# Substitutions in a nanobody against an acylphosphatase

The target is acylphosphatase from Leptospirillum ferrooxidans, a small enzyme of a family that hydrolyses acyl phosphates.

Target sequence: MMSETPSGRPHFPTTAVTESIIVSGHVHGVGYRAFVLSHALRLGLWGKVRNQEDKTVLVVVSGLPDAIDQLVLELQKGPFGSRVDCVLRTSLGVAGEQSGPFVIDRDL

Starting nanobody: QVQLQESGGGLVQAGGSLRLSCAVSGITFSIAYLYWYRQAPGKQRELVAIIDSDGFPAYADSAKGRFTISRDNTKNTVYLQMDNLKPEDTAVYYCNAELNDDEYWGQGTQVTVSS

Computed backbone of the complex, before any changes:
């Protein structure tokens, strides 16, 4: 179903999708996971974030594509003290049902 | 060495307000991320609110519009103002701080909302 806004641009309802996002750089020990959690909550996204053994941060995030795009803009900035070298996005298709809020996955 | 001490819990009537405080010592408070969690009987612990080192808050859906997290870096204290309380807000509320990859927990303060 397509709708239009007063600006004349089409507004397309979209289905929630899931992305796997890997962030590399100086991103461990700088509060990156808490930064991700905070922004994901503000954007109405669900999923998880964790540190990886190779010193990257993995974000598995679900929600509306526009909201995920906004999260990626914040991921590219990162929190104070970080350096973000790469944000690699992989589409995983249509999201399943939301099973809970966005969380930090600390025990992996 | 690191201590998080919650206070301000208690019994309140539905529709009422409480302000929780958590005094933090032993870490560099101004750069830490601060959290409030809660755990109701028979339920898993859940996030209520987070405030980042720049003072920007975010809230779980259950808290939006009713609860306000804030921090005072001069007192090394994080607060949770809870308004329009409901019986389902009854829980032990925990302060949590994160600095780097380390996390620290308080012992919790009981909030009981009577109908």
């Amino acid at each position: 179903m397509m709708s239009e806004t007063p600006s004349g641009r089409p507004h397309f309802p979209t289905t929630a999708v899931t992305e796997s996002i890997i962030v590399s750089g100086h991103v461990h020990g700088v509060g990156y996971r808490a930064f991700v959690l905070s922004h994901a909550l503000r954007l109405g996204l669900w999923g998880k974030v964790r540190n990886q053994e190779d010193k990257t941060v993995l974000v598995v995030v679900s929600g509306l594509p526009d909201a995920i795009d906004q999260l990626v803009l914040e991921l590219q900035k990162g929190p104070f003290g970080s350096r973000v070298d790469c944000v690699l996005r992989t589409s995983l298709g249509v999201a399943g049902e939301q099973s809970g809020p966005f969380v930090i996955d600390r025990d992996l | 060495q690191v201590q998080l001490q919650e206070s301000g819990g208690g019994l309140v009537q539905a529709g009422g307000s409480l302000r929780l405080s958590c005094a933090v010592s032993g870490i560099t408070f101004s750069i830490a991320y601060l959290y409030w969690y809660r755990q109701a009987p028979g339920k898993q612990r859940e996030l209520v609110a987070i405030i980042d080192s720049d003072g920007f808050p975010a809230y779980a859906d259950s808290a939006k519009g009713r609860f306000t997290i804030s921090r005072d870096n001069t007192k090394n204290t994080v607060y949770l103002q809870m308004d329009n309380l409901k019986p389902e807000d009854t829980a032990v509320y925990y302060c949590n701080a994160e600095l780097n990859d380390d996390e620290y927990w308080g012992q919790g303060t009981q909030v009981t909302v009577s109908s």

The site centres on a helical stretch of the target, Y32 to R42, and takes in the preceding loop, V27 to G31, along with strand residue N51 and loop residues P79, Q98, I104 and R106. Numbering is sequential along each chain and follows no antibody scheme.

Every structure and outcome here is computed, with nothing measured at the bench. Each variant is made from, and compared with, the parent, meaning the best design so far. Substitutions are always in the binder, whose recognition loops are CDR1, CDR2 and CDR3.

## E98→V

What happens when valine replaces a glutamate in CDR3? Predicted affinity falls, and the starting design remains the parent. The substitution trades a negative charge for a branched hydrocarbon, but neither design docks convincingly, so contacts cannot explain the difference.

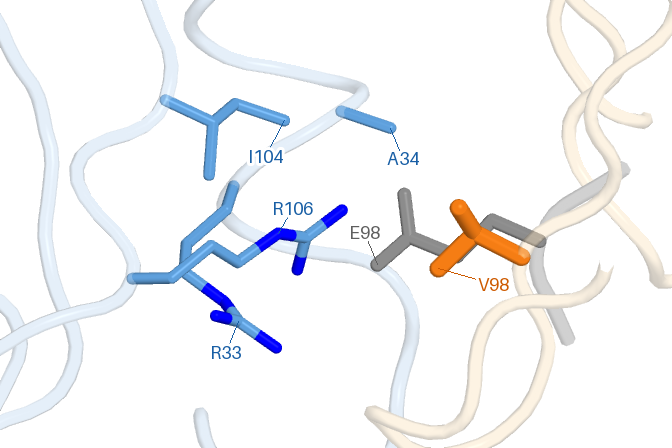
E98→V beside target R33, A34, I104 and R106, with the old side chain gray, the new one orange and the target's residues blue. Dashes in these pictures mark polar contacts in a single prediction; the text follows the consensus of the predictions, so the two can differ.

## S53→P

How does proline fare in place of a CDR2 serine? Predicted affinity rises sharply, and this variant becomes the parent. The complex now has a credible arrangement, yet P53 makes no lasting contact with the target. Proline restricts the backbone, so it may favor a loop shape that presents its neighbors well.

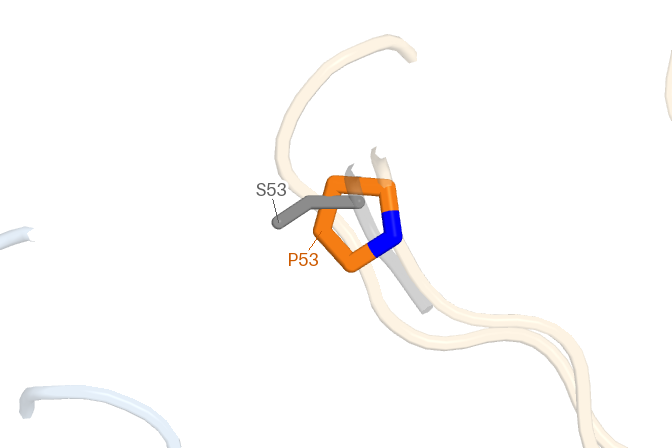
S53→P, with no target residue near enough to draw.

## A58→N

What does asparagine do at position 58 of CDR2? It is expected to hurt badly and is dropped. The parent's A58 nestles against target S38 and L41, whereas the variant has no reliable placement. A larger, polar side chain probably fits poorly where a methyl group meets a leucine.

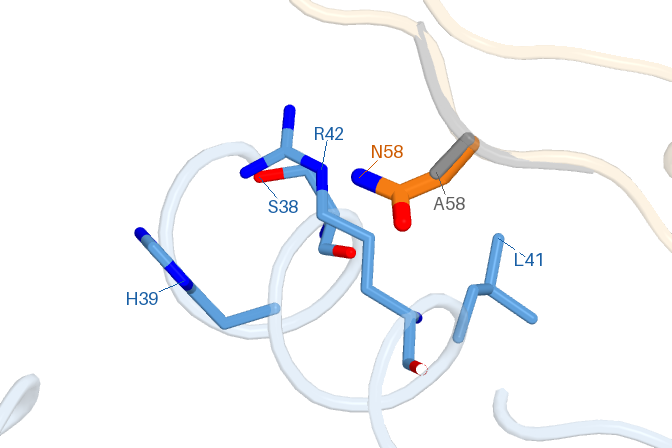
A58→N laid onto the parent's pose, near target S38, H39, L41 and R42.

## D52→E, F56→H and A58→I

How do these three CDR2 substitutions fare together? Predicted affinity drops steeply, so the parent stays. In the parent, D52 forms a salt bridge with target R42, the backbone of F56 hydrogen-bonds to that arginine, and A58 meets target S38 and L41. The variant cannot be placed with confidence. A longer acid or a bulkier residue 58 might crowd the helix, but no one substitution can be blamed.

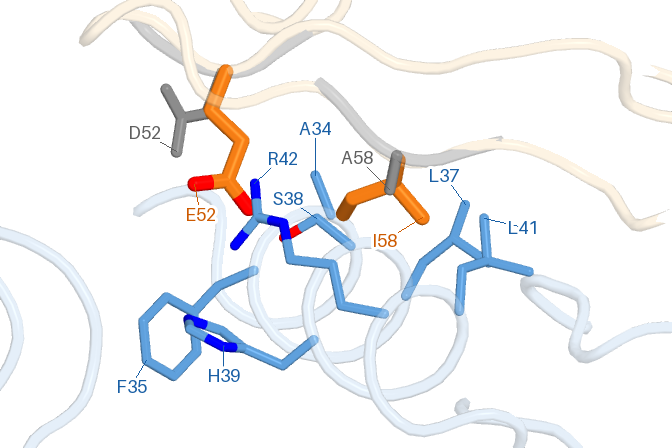
A58→I and D52→E laid onto the parent's pose, near target S38, L41 and R42.

## D101→N

What follows when a CDR3 aspartate becomes its amide? Predicted affinity falls heavily, and the substitution is discarded. D101 lies against target G29, hydrogen-bonds to its backbone and to target N51, and pairs with the charge of target R33. With asparagine, no dependable binding mode emerges. Since the two side chains are almost the same size, the lost charge and altered hydrogen bonding are the likely causes.

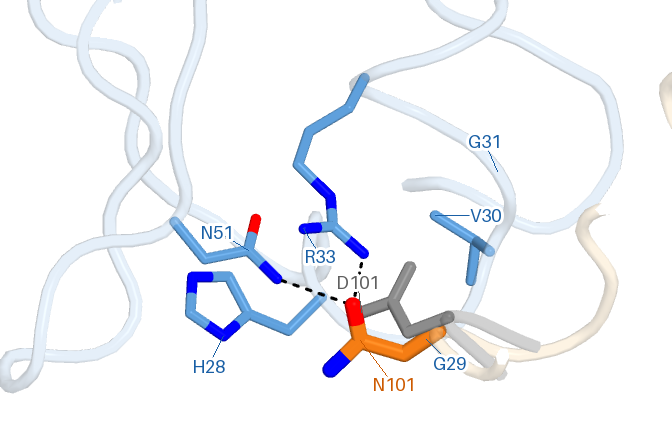
D101→N beside target G29, R33 and N51.

## I50→P

What does proline do at the start of CDR2? It is expected to hurt severely, leaving the parent in place. I50 rests on target A34 and S38, and the proline variant has no clear docking position. Proline offers less hydrophobic reach and lacks a backbone NH, so it may both weaken packing and disturb the binder's local structure.

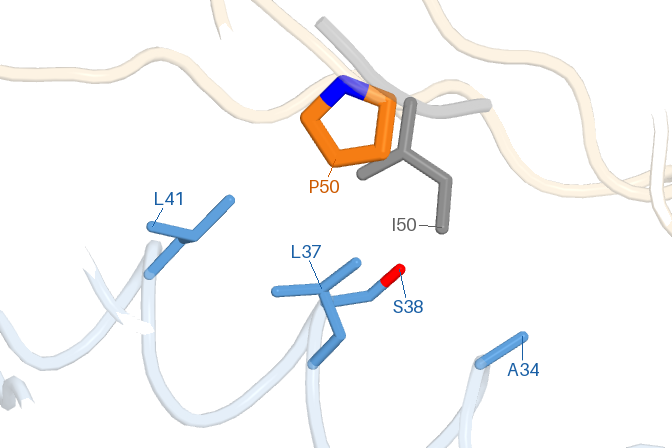
I50→P beside target A34, L37, S38 and L41.

## P53→S, F56→Y and E98→D

What comes of pairing two CDR2 substitutions with a shorter CDR3 acid? Predicted affinity falls, and none is carried forward. Position 53 still has no persistent contact, and Y56 keeps the backbone hydrogen bond to target R42. D98 touches target A34 but gives up the salt bridge E98 made with target R106. Undoing the helpful proline is a plausible cause, though the effects are not separated.

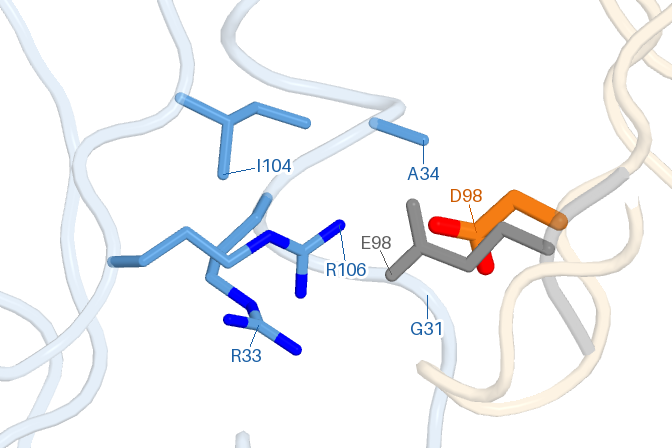
E98→D beside target R33, A34, I104 and R106.

## Y35→N, I50→V and P57→V

How does the binder take one CDR1 substitution and two in CDR2? The set is expected to hurt greatly and is abandoned. In the parent, Y35 leans on target L37, I50 covers target A34 and S38, and the backbone of P57 hydrogen-bonds to target R42. The variant's placement is uncertain. Shrinking two side chains and loosening the backbone could each contribute.

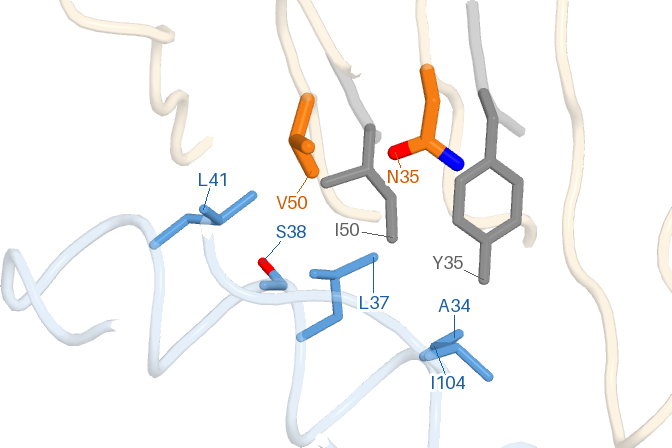
I50→V and Y35→N beside target A34, L37, S38 and I104.

## Y33→S

What if serine replaces the tyrosine at position 33 of CDR1? Predicted affinity plunges, so the tyrosine stays. Binder Y33 lies against target A34 and F35, and with serine no trustworthy complex forms in the prediction. Serine keeps a hydroxyl but loses the ring, which suggests that this nonpolar patch needs a broad surface over it.

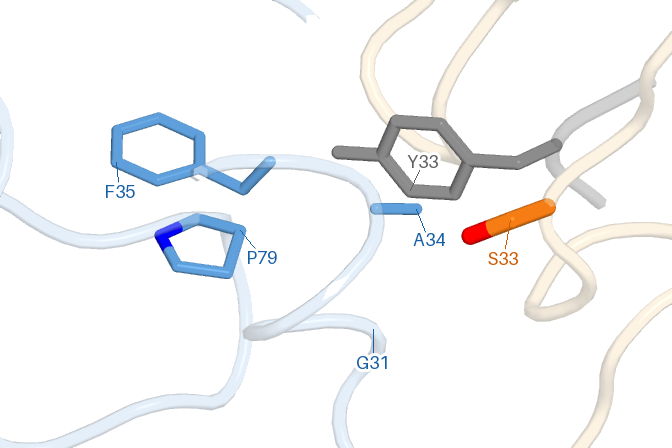
Y33→S beside target G31, A34, F35 and P79.

## P57→D, D101→S and E103→Q

What is the effect of adding an acid to CDR2 and removing two from CDR3? Predicted affinity declines, and the parent is kept. D57 retains the backbone hydrogen bond to target R42 and adds a salt bridge, while D52 loses its own. Binder F56 exchanges its hydrogen bond for packing against target S38 and R42, and binder Y33 shifts from target F35 to G31.

In CDR3, S101 only grazes target G29, R33 and N51. Q103 touches and hydrogen-bonds to target R106, where E103 had a salt bridge. The new charge pair seems not to repay those lost, although the individual costs are unknown.

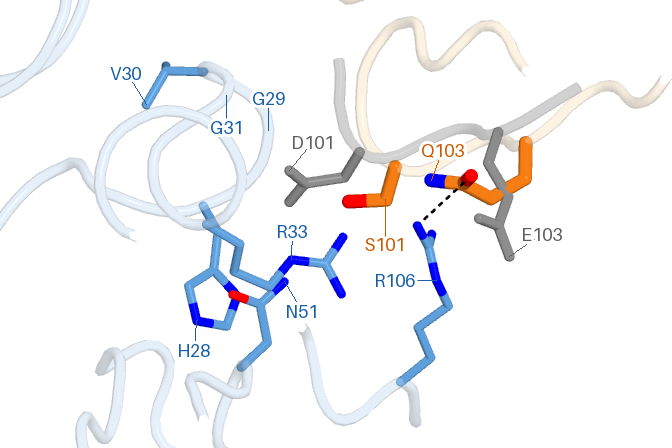
D101→S and E103→Q beside target G29, R33, N51 and R106.

## D101→E

What does one extra methylene do to this CDR3 acid? It is expected to hurt and is not kept. E101 preserves the contacts with target G29 and N51 but loses the salt bridge to target R33. Together with the asparagine result, this suggests that the position needs both a negative charge and aspartate's shorter reach.

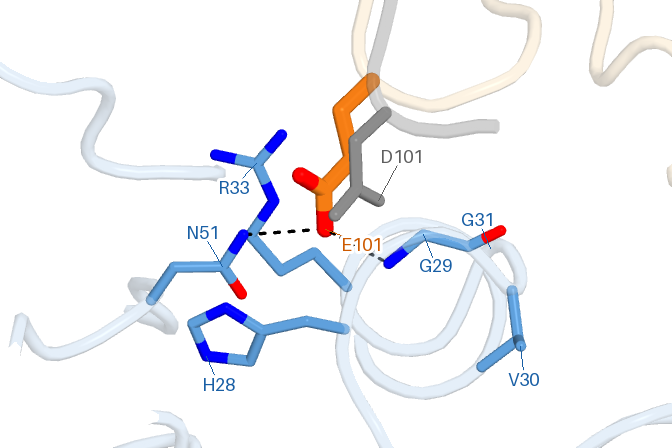
D101→E beside target G29, R33 and N51.

## I50→T, D52→E and Y59→F

Where do these three CDR2 substitutions lead? Predicted affinity falls a long way, and the parent stands. Its I50 contacts target A34 and S38, D52 pairs with target R42, and Y59 just brushes target L41. The variant finds no convincing position. Threonine brings polarity to a packing site and glutamate may overshoot the arginine, but neither is tested alone.

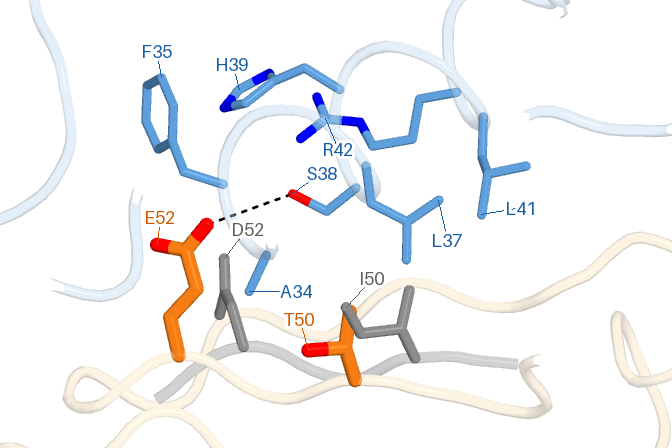
I50→T and D52→E beside target A34, S38 and R42.

## F56→G

What happens when a CDR2 phenylalanine becomes glycine? Predicted affinity climbs strongly, making this the new parent. The hydrogen bond to target R42 survives, since it comes from the backbone, and binder Y33 gains a contact with target G31. The ring appears dispensable here, and glycine may let the loop settle more comfortably against the helix.

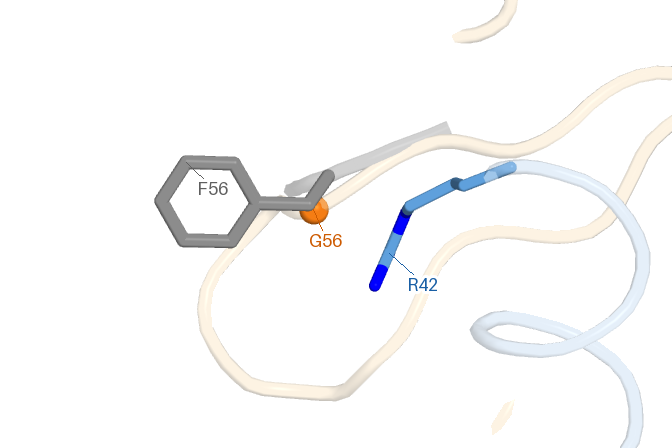
F56→G beside target R42.

## D52→L, E98→S and D101→G

How does the design respond to replacing one CDR2 acid and two CDR3 acids? The combination is expected to hurt a great deal and is rejected. In the current parent, D52 pairs with target R42, and E98 with target R33 and R106. D101 also pairs with R33 and hydrogen-bonds to target G29 and N51. The variant has no settled docking, plausibly because it removes so much of the charge facing these arginines.

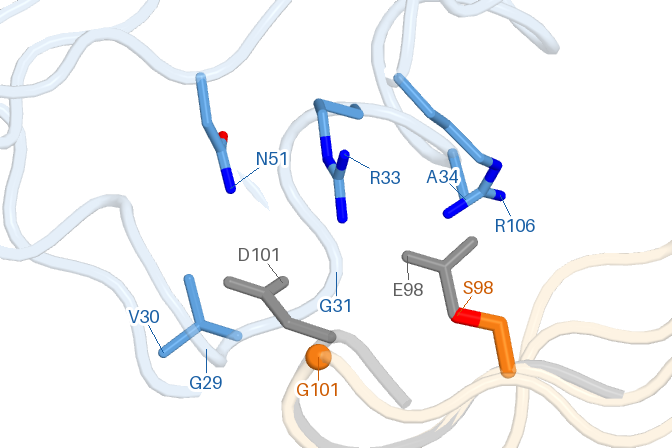
D101→G and E98→S laid onto the parent's pose, near target G29, R33, N51 and R106.

## Y33→F, A58→N and N100→D

What results from one substitution in each loop? Predicted affinity sinks sharply, and the parent is unchanged. Binder Y33 had covered target G31, A34 and F35, A58 had met target S38 and L41, and N100 had skimmed target G29. The variant's position is unresolved. A58→N was very costly alone in an earlier parent and could account for this, leaving the other two unjudged.

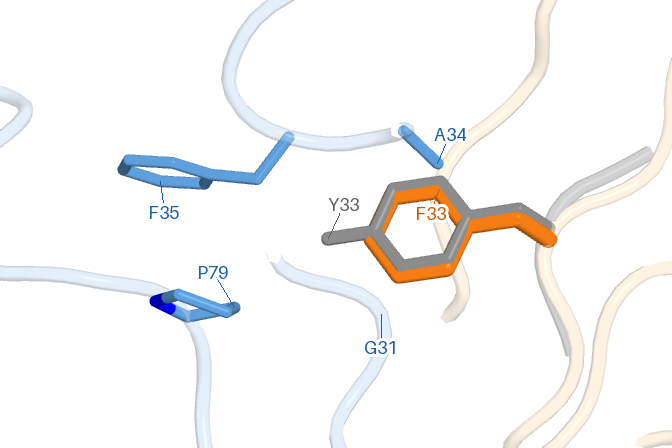
Y33→F beside target G31, A34, F35 and P79.

## I31→K

What does lysine do in place of a CDR1 isoleucine? Predicted affinity holds about level, and the parent is retained. Neither side chain keeps in contact with the target, which probably explains why such a large chemical change matters so little.

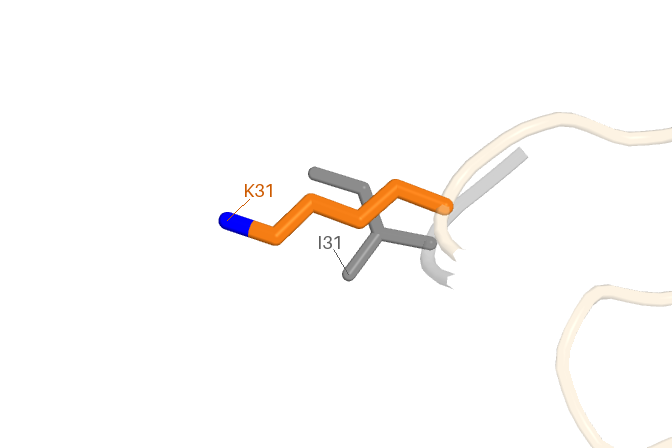
I31→K, with no target residue close enough to show.

## I31→K, Y35→K and E98→D

How do two CDR1 lysines combine with an aspartate in CDR3? They are expected to help greatly, and all three are carried forward. K31 stays clear of the interface. K35 keeps the tyrosine's contact with target L37, loses that with target I104, and brings a like charge near target R106. D98 gives up salt bridges to target R33 and R106 and sits against target A34.

Meanwhile, binder D101 gains hydrogen bonds to the backbone of target G31 and Y32, plus a backbone hydrogen bond with R33. It loses target N51, and binder Y33 loses target G31. Deeper seating of D101 may outweigh the losses. I31→K alone changed little, which points toward the other two substitutions, but neither is isolated.

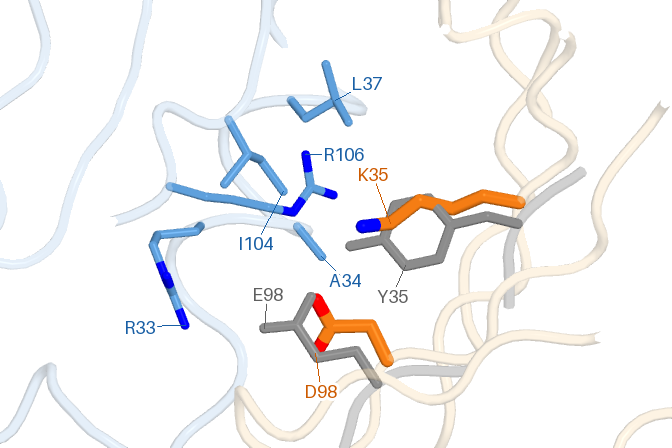
Y35→K and E98→D beside target R33, A34, L37, I104 and R106.

## The resulting design

That last variant is the best overall. It carries I31→K, Y35→K, S53→P, F56→G and E98→D, with a confidently modelled interface and far higher predicted affinity than the start.

Final sequence: QVQLQESGGGLVQAGGSLRLSCAVSGITFSKAYLKWYRQAPGKQRELVAIIDPDGGPAYADSAKGRFTISRDNTKNTVYLQMDNLKPEDTAVYYCNADLNDDEYWGQGTQVTVSS

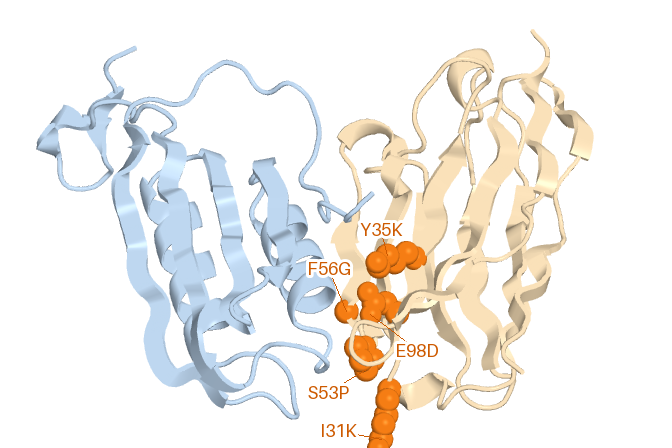
The whole final complex, with the target pale blue, the binder pale orange and side chains that differ from the start as orange spheres.

## What this target wants from a binder

The predictions favor acids placed against the target's arginines. The clearest case is aspartate at binder position 101, which pairs with target R33 and hydrogen-bonds to the neighboring loop backbone. Binder D52 meets target R42, and binder E103 meets target R106, helped by framework Y37, though these positions are not tested singly.

Along the helix, they favor close, largely nonpolar packing: binder Y33 on target A34 and F35, binder I50 on target L37 and S38, and a small A58 on target S38 and L41. Framework L47 adds contact with target L37 and L41. In CDR2, proline at 53 and glycine at 56 are favored, probably for loop shape, with the backbone of 56 and 57 engaging target R42. Binder K35 and D98 are supported only in combination, and position 31 appears tolerant.

The predictions argue against neutralizing or lengthening binder D101, shrinking Y33 to serine, putting proline at 50 or asparagine at 58, and stripping several acids from the interface at once.